# Fitting a helical minibinder to Sarcocystidae calmodulin

This site on calmodulin, a calcium-sensing protein, here from Sarcocystidae, poses a mixed chemical problem: a binder must cover hydrophobic side chains while accommodating the acidic residues and exposed backbone around them.

Target sequence: MSSDADIQMAFQDCSEGSKIPAAKVGAAARLAGASPSNGEVAEFAGKMSGGVDLAAFKTFCNATQHKDDDPNDLKELFKAADIGGSGKIGRTAMKNILQGFGEPLTDAEFEAIAKDFLRDNGENVDYAAMMAAIIQS

Starting minibinder, 69 residues with three helices: DDDDDDDDDELARRNFARLVQLAMLLDREAVERLIEESEENNEIMRAAYDAIQDRLSRLNRKILRRLAQ

Folding the sequences together gives this model.
């Protein structure tokens, strides 16, 4: 969850002149601790072709403060896919799950988040470690 | 009678697991099509799908936040 101080600092870090360029507003909001979807970012940025001032940026960050998940609930989701109980699921299986529901990650986003949790010569993903790292951030 | 509240909870968990396992093999459009094309799709399967959608939508937003930090 973002504080007002976090929002102001992210604005300062990402502004060019007195505004955040529309193309950077998603990265800036995430830096502030908000968790907008890519669809939310695109919709907002499309309305802000001239850039995003601090007041508009605060409004967007506050509107995209989504609930935190329980890490154990997320691990249990992937445990259902781990039929053998190995603590891992296939790389393609993880990709299909993360791209099969919700707003799909791009291939590049999947590779970026998965890279530190690949096991067995890149064939499997340690999902418990991955979920713990994502939620702790 | 075997479909009381406790049995409904277990059936929901099994349908959730089946959907996750199916998604391991298929893309999003294929999973949605299978649910939509079933004339015998029940409310429990649809509820399990919606729950997965909610959880994975939140997870994907957190992934995007982590990648930006």
């Amino acid at each position: 969850m973002s504080s007002d101080a976090d929002i102001q600092m992210a604005f300062q870090d990402c502004s060019e002149g007195s505004k955040i360029p529309a193309a950077k507003v998603g990265a800036a909001a995430r830096l502030a601790g908000a968790s907008p979807s890519n669809g939310e970012v695109a919709e907002f940025a499309g309305k802000m072709s001239g850039g995003v001032d601090l007041a508009a940026f605060k409004t967007f960050c506050n509107a995209t403060q989504h609930k935190d998940d329980d890490p154990n609930d997320l691990k249990e989701l992937f445990k259902a896919a781990d039929i053998g109980g190995s603590g891992k699921i296939g790389r393609t299986a993880m990709k299909n799950i993360l791209q099969g529901f919700g707003e799909p990650l791009t291939d590049a986003e999947f590779e970026a988040i998965a890279k530190d949790f690949l096991r067995d010569n890149g064939e499997n993903v340690d999902y418990a470690a991955m979920m713990a790292a994502i939620i702790q951030s | 009678d075997d479909d009381d509240d406790d049995d409904d909870d277990e059936l929901a968990r099994r349908n959730f697991a089946r959907l996750v396992q199916l998604a391991m093999l298929l893309d999003r459009e294929a999973v949605e099509r299978l649910i939509e094309e079933s004339e015998e799709n029940n409310e429990i399967m649809r509820a399990a799908y919606d729950a997965i959608q909610d959880r994975l939508s939140r997870l994907n937003r957190k992934i995007l936040r982590r990648l930006a930090q």

Every structure and outcome here is computed, and none comes from measurement. Each candidate makes one substitution in the parent sequence, the best design up to that point.

## 1. Candidate I52V

I52V leaves predicted binding about the same, and the parent sequence stays. In binder helix 3, valine rests against target Phe101 as isoleucine does, so the extra carbon appears dispensable.

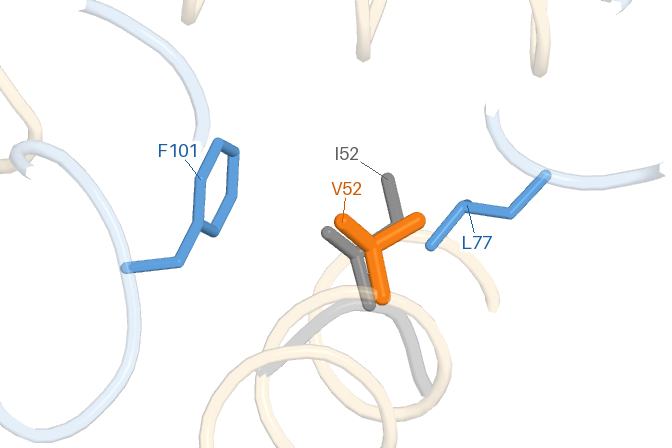
I52V beside target Leu77 and Phe101, with the old side chain gray, the new one orange and target residues blue. Here and below, any dashes link polar atoms that lie close in one sampled model; the text follows the consensus of the predictions, so the two can differ.

## 2. Candidate L64V

L64V brings no clear predicted change and is not kept. Leu64 in binder helix 3 lies against target Arg30, Leu105 and Glu109, whereas the shorter valine only grazes the last two. That packing seems to contribute little.

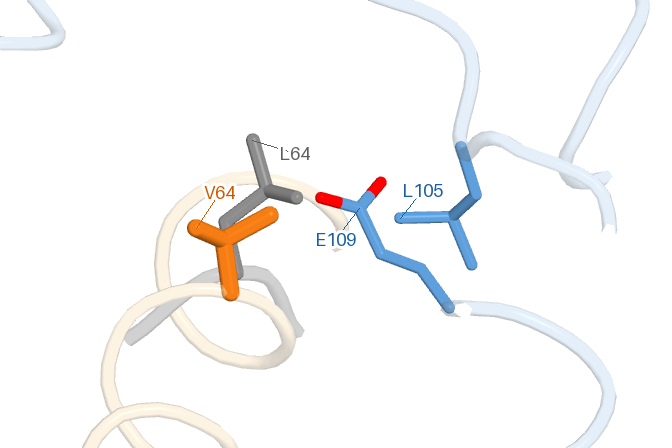
L64V with target Leu105 and Glu109, the old binder overlaid on the new pose.

## 3. Candidate A23H

With A23H, expected binding matches the parent's, so alanine stays. Histidine in binder helix 1 keeps the contact with target Phe101 and adds packing and a backbone hydrogen bond at Gly100. The cost of taking a polar ring out of water may offset these additions.

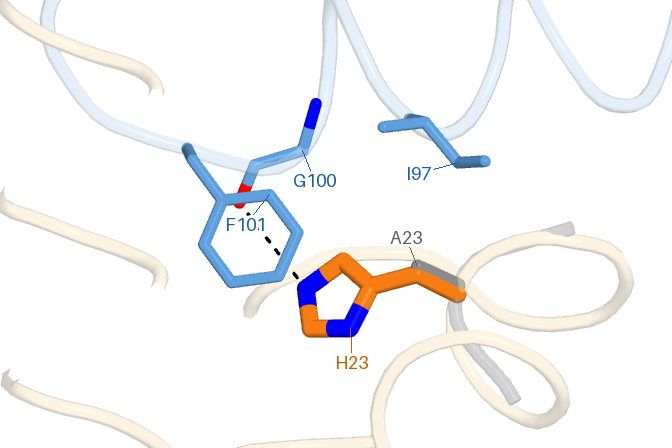
A23H with target Ile97, Gly100 and Phe101.

## 4. Candidate N42P

N42P is neutral in the prediction and is set aside. Neither residue at this helix 3 position holds a contact with the target. Proline often disrupts helices, but seems tolerated here.

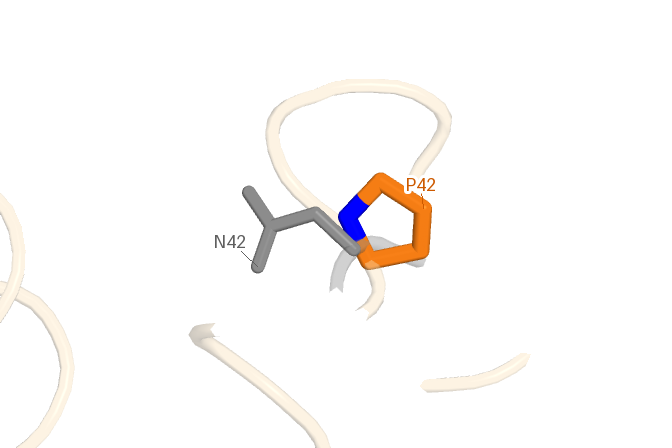
N42P, with no target residue near enough to draw.

## 5. Candidate R65Y

R65Y gives a predicted loss and is dropped. Arg65 in binder helix 3 lies along target Arg30, Gly33, Ala34 and Ser35, hydrogen bonding to the Gly33 backbone. Tyrosine finds no lasting partner, and binder Ala68 and Gln69 also lose contacts with target Arg30. The flexible arginine probably secures this end of the binder in a way the rigid ring cannot.

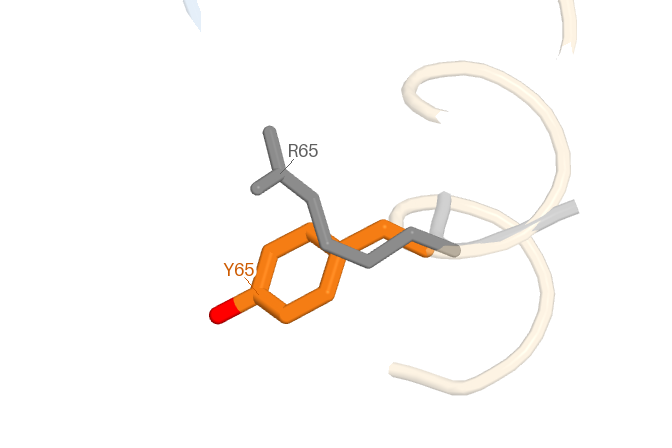
R65Y, the old binder overlaid on the new pose, with no target residue in drawing range.

## 6. Candidate D3V

Predicted binding is essentially unchanged by D3V, which is not retained. In the binder's acidic N-terminal tail, neither residue engages the target steadily. Binder Lys62 loses a hydrogen bond to the target Lys67 backbone at no apparent cost.

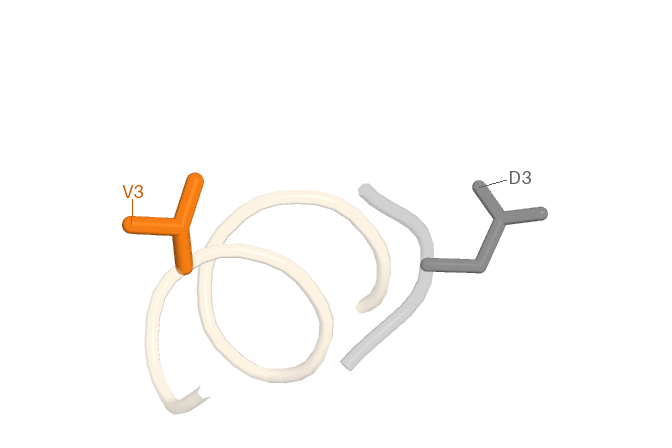
D3V, the old binder overlaid on the new pose, with no target residue close enough to show.

## 7. Candidate S57A

S57A yields a predicted gain and enters the parent sequence. Both residues in binder helix 3 only brush target Gly102 and Glu103, so direct contacts do not explain the result. Alanine favors helices more than serine does and may steady this one. Contacts elsewhere shift both ways: binder Ala23 reaches target Ile97, for example, while binder Ile52 leaves target Phe101.

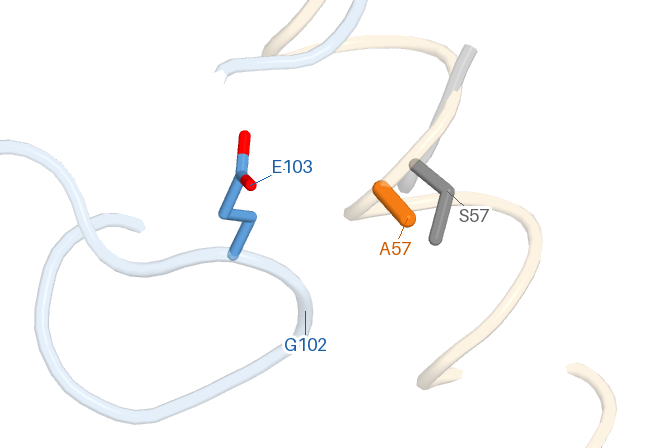
S57A with target Gly102 and Glu103.

## 8. Candidate L26V

The L26V candidate is expected to be a weaker binder, so leucine stays. In the loop after binder helix 1, Leu26 just reaches target Phe101, while valine has no stable contact. Binder Phe16 and Ala23 lose target Leu77 and Ile97, respectively, as other contacts form. Valine's branching near the backbone may alter the loop and reseat the helix.

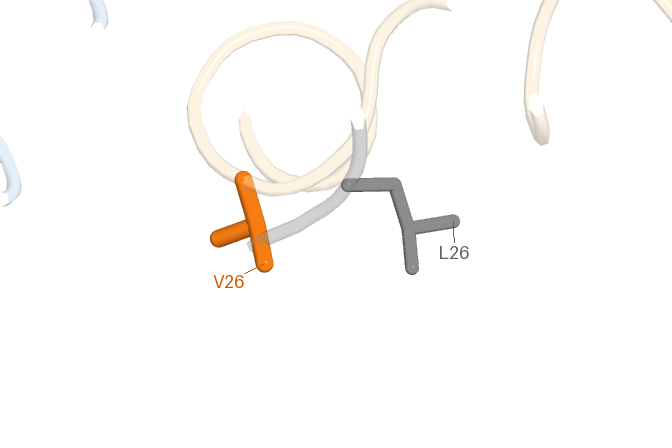
L26V, the old binder overlaid on the new pose, with no target residue near enough to draw.

## 9. Candidate K62N

Predicted binding is weaker with K62N, and it is discarded. In the parent, Lys62 of binder helix 3 forms a salt bridge with target Asp69. The shorter, neutral asparagine touches target Ile135 instead, which suggests that the charge pairing is useful.

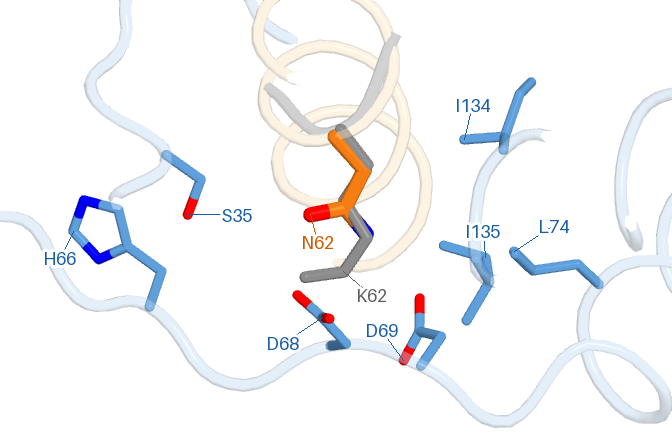
K62N with target residues including Asp68, Asp69 and Ile135.

## 10. Candidate L64R

L64R makes little predicted difference and is not adopted. Arginine keeps the contacts with target Arg30 and Glu109, reaches Asn38, forms a salt bridge with Glu109 and hydrogen bonds to the Glu103 and Pro104 backbone. Together with L64V, this suggests a permissive position, where new polar bonds may merely replace bonds to water.

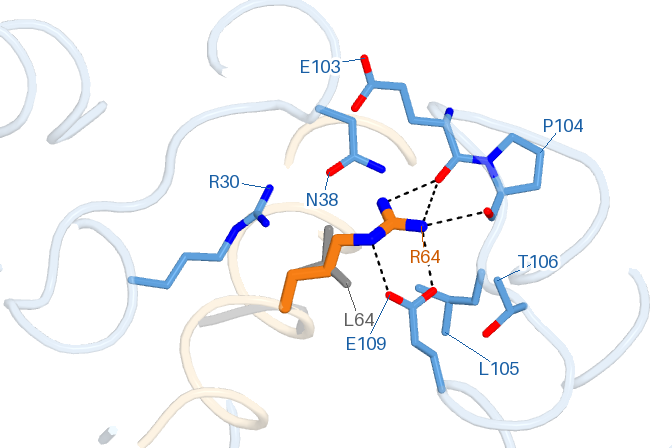
L64R with target residues including Arg30, Asn38, Glu103, Pro104 and Glu109.

## 11. Candidate L25Q

A predicted loss follows L25Q, and the parent stands. Leu25, at the end of binder helix 1, only skims target Asn96, and glutamine makes no persistent contact. Binder Ala23 and Met24 lose target Ile97 and Phe78, respectively, so leucine may act indirectly by positioning its neighbors.

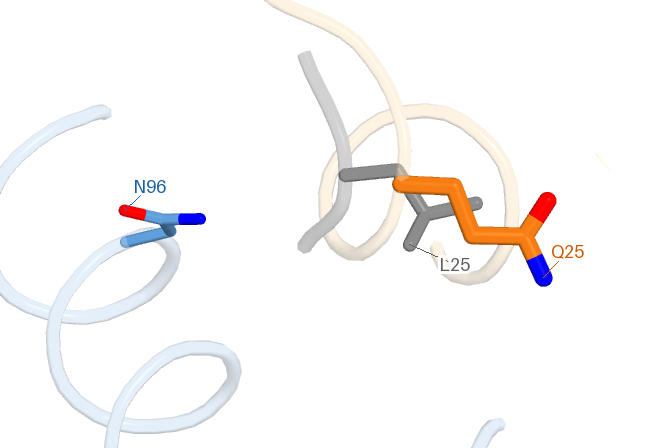
L25Q with target Asn96.

## 12. Candidate R55T

Predicted binding is stronger with R55T, which is carried forward. Arg55 in binder helix 3 forms a salt bridge with target Asp73, whereas threonine nestles against target Leu74 and Leu77. Its compact, methyl-bearing side chain plausibly suits those leucines better. The backbones of binder Ala23 and Leu26 also gain hydrogen bonds to target Asn96, although binder Lys62 loses its salt bridge.

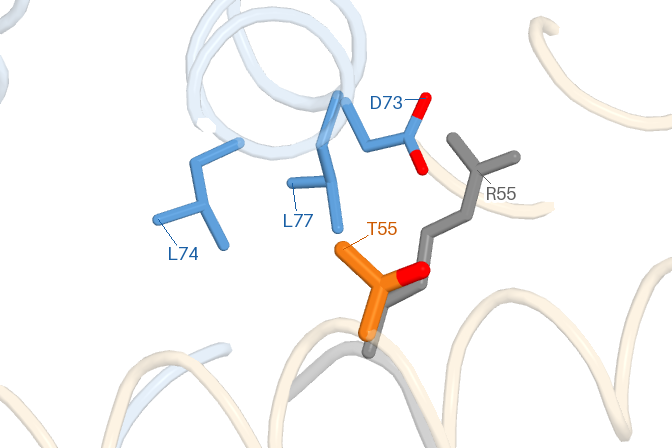
R55T with target Asp73, Leu74 and Leu77.

## 13. Candidate L56Q

L56Q causes a large predicted loss and is rejected. Leu56 in binder helix 3 sits among target Leu77, Ile97 and Phe101. Glutamine keeps only Phe101 of these, while hydrogen bonding to the target backbone at Leu98 and Phe101. Those bonds apparently cannot repay the lost hydrophobic packing.

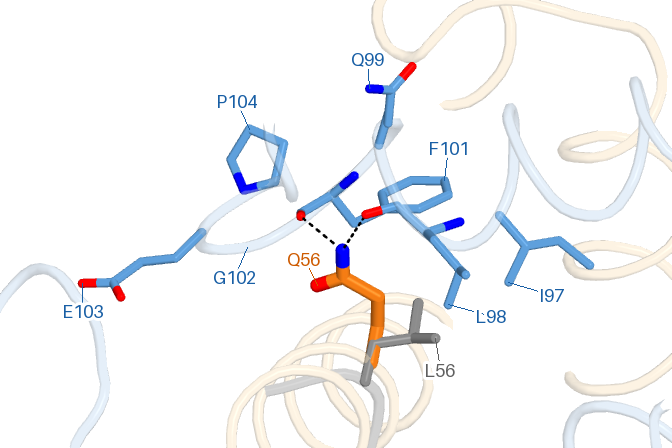
L56Q with target residues including Ile97, Leu98 and Phe101.

## 14. Candidate L25A

The L25A candidate is expected to be a much weaker binder and goes no further. Alanine gives up only a marginal contact with target Asn96, but binder Ala23 and Met24 again lose target Ile97 and Phe78. Since both a polar and a small replacement fare poorly, hydrophobic bulk here probably supports the end of helix 1.

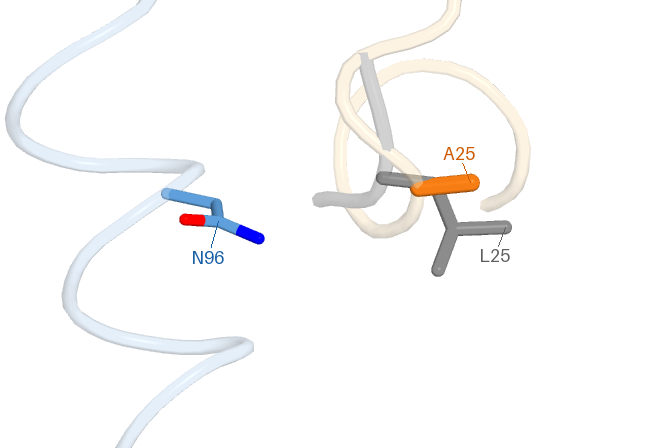
L25A with target Asn96.

## 15. Candidate R58Q

R58Q produces a predicted gain and joins the parent sequence. Arg58 in binder helix 3 touches target Asp69 and forms a salt bridge with Asp73. Glutamine keeps the Asp69 contact, adds target Leu74 and hydrogen bonds to the Asp70 backbone. The shorter amide may allow a closer fit, consistent with binder Leu59 gaining contact with target Leu98.

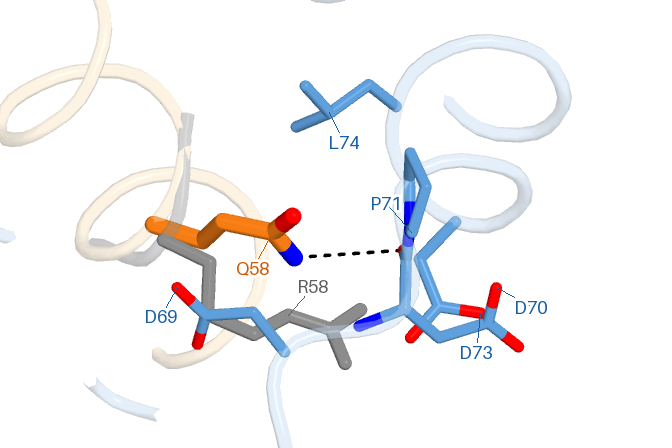
R58Q with target Asp69, Asp70, Pro71, Asp73 and Leu74.

## 16. Candidate L56F

With L56F, predicted binding is far weaker, so leucine remains. Phenylalanine meets the same target residues, Leu77, Ile97 and Phe101, so its partners alone do not explain the loss. The larger ring may crowd binder helix 1, where Val20 loses target Leu77 and Ala23 loses target Asn96 and Ile97.

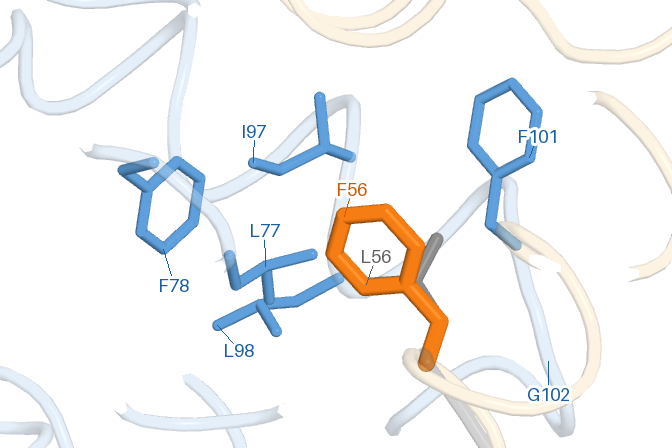
L56F with target residues including Leu77, Ile97 and Phe101.

## 17. Candidate A51E

A51E has no appreciable predicted effect and is left out. Neither residue at this position in binder helix 3 contacts the target consistently, which may be why an added negative charge is tolerated.

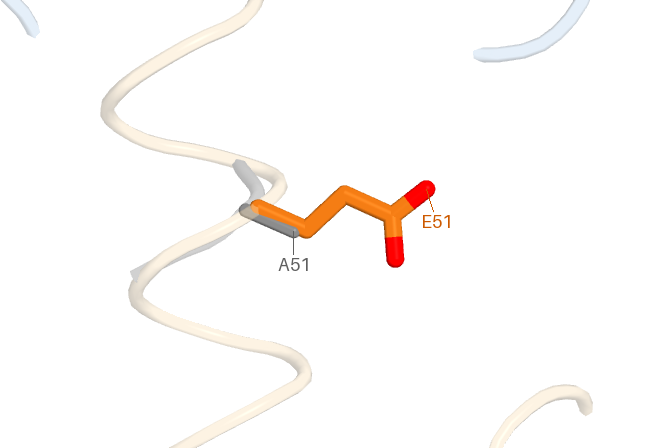
A51E, with no target residue close enough to show.

## 18. Candidate A17R

Expected binding holds level with A17R, and the parent is unchanged. Arginine in binder helix 1 turns a glancing contact with target Ala80 into fuller packing, but that alanine offers no charge to pair with.

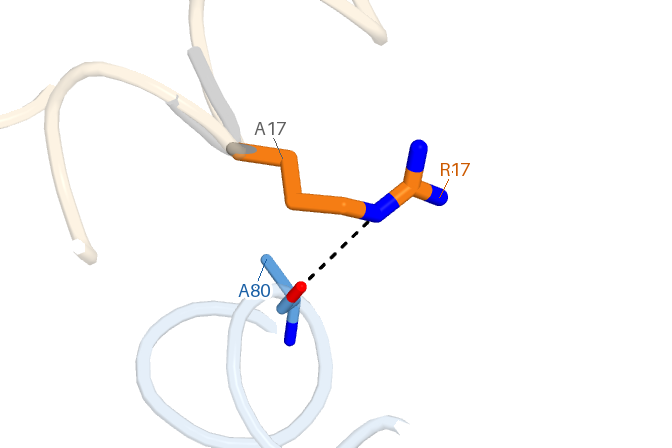
A17R with target Ala80.

## The resulting design and what the target favors

The best design carries S57A, R55T and R58Q. Its predicted binding is far stronger than the starting design's, and its interface is modelled with confidence.

Final sequence: DDDDDDDDDELARRNFARLVQLAMLLDREAVERLIEESEENNEIMRAAYDAIQDTLAQLNRKILRRLAQ

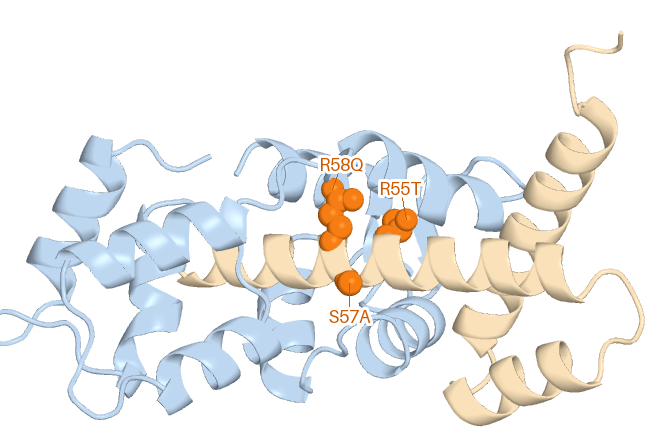
The final complex, with the target pale blue, the binder pale orange and the side chains changed by R55T, S57A and R58Q as orange spheres.

The predictions favor a hydrophobic face on binder helix 3. Leu56 fits among target Leu77, Ile97 and Phe101, and neither glutamine nor phenylalanine can replace it. Binder Leu59, Ile63 and Leu67 extend that face, and Phe16, Val20 and Met24 add packing from helix 1, although these roles rest on modelled contacts alone. Leucine is also preferred at binder positions 25 and 26, probably as structural support.

Around this core, the predictions favor a compact threonine at binder position 55, a helix-forming alanine at 57 and a neutral, hydrogen-bonding glutamine at 58. Positive charge appears useful only in particular places: binder Lys62 near target Asp69, and binder Arg65 along the target Gly33 backbone.

The changes to avoid are added polarity or bulk at 56, smaller or more polar residues at 25, valine at 26, asparagine at 62 and tyrosine at 65. Extra contacts at 17, 23 and 64 bring no predicted gain, so fit seems to matter more to this target than the sheer amount of contact.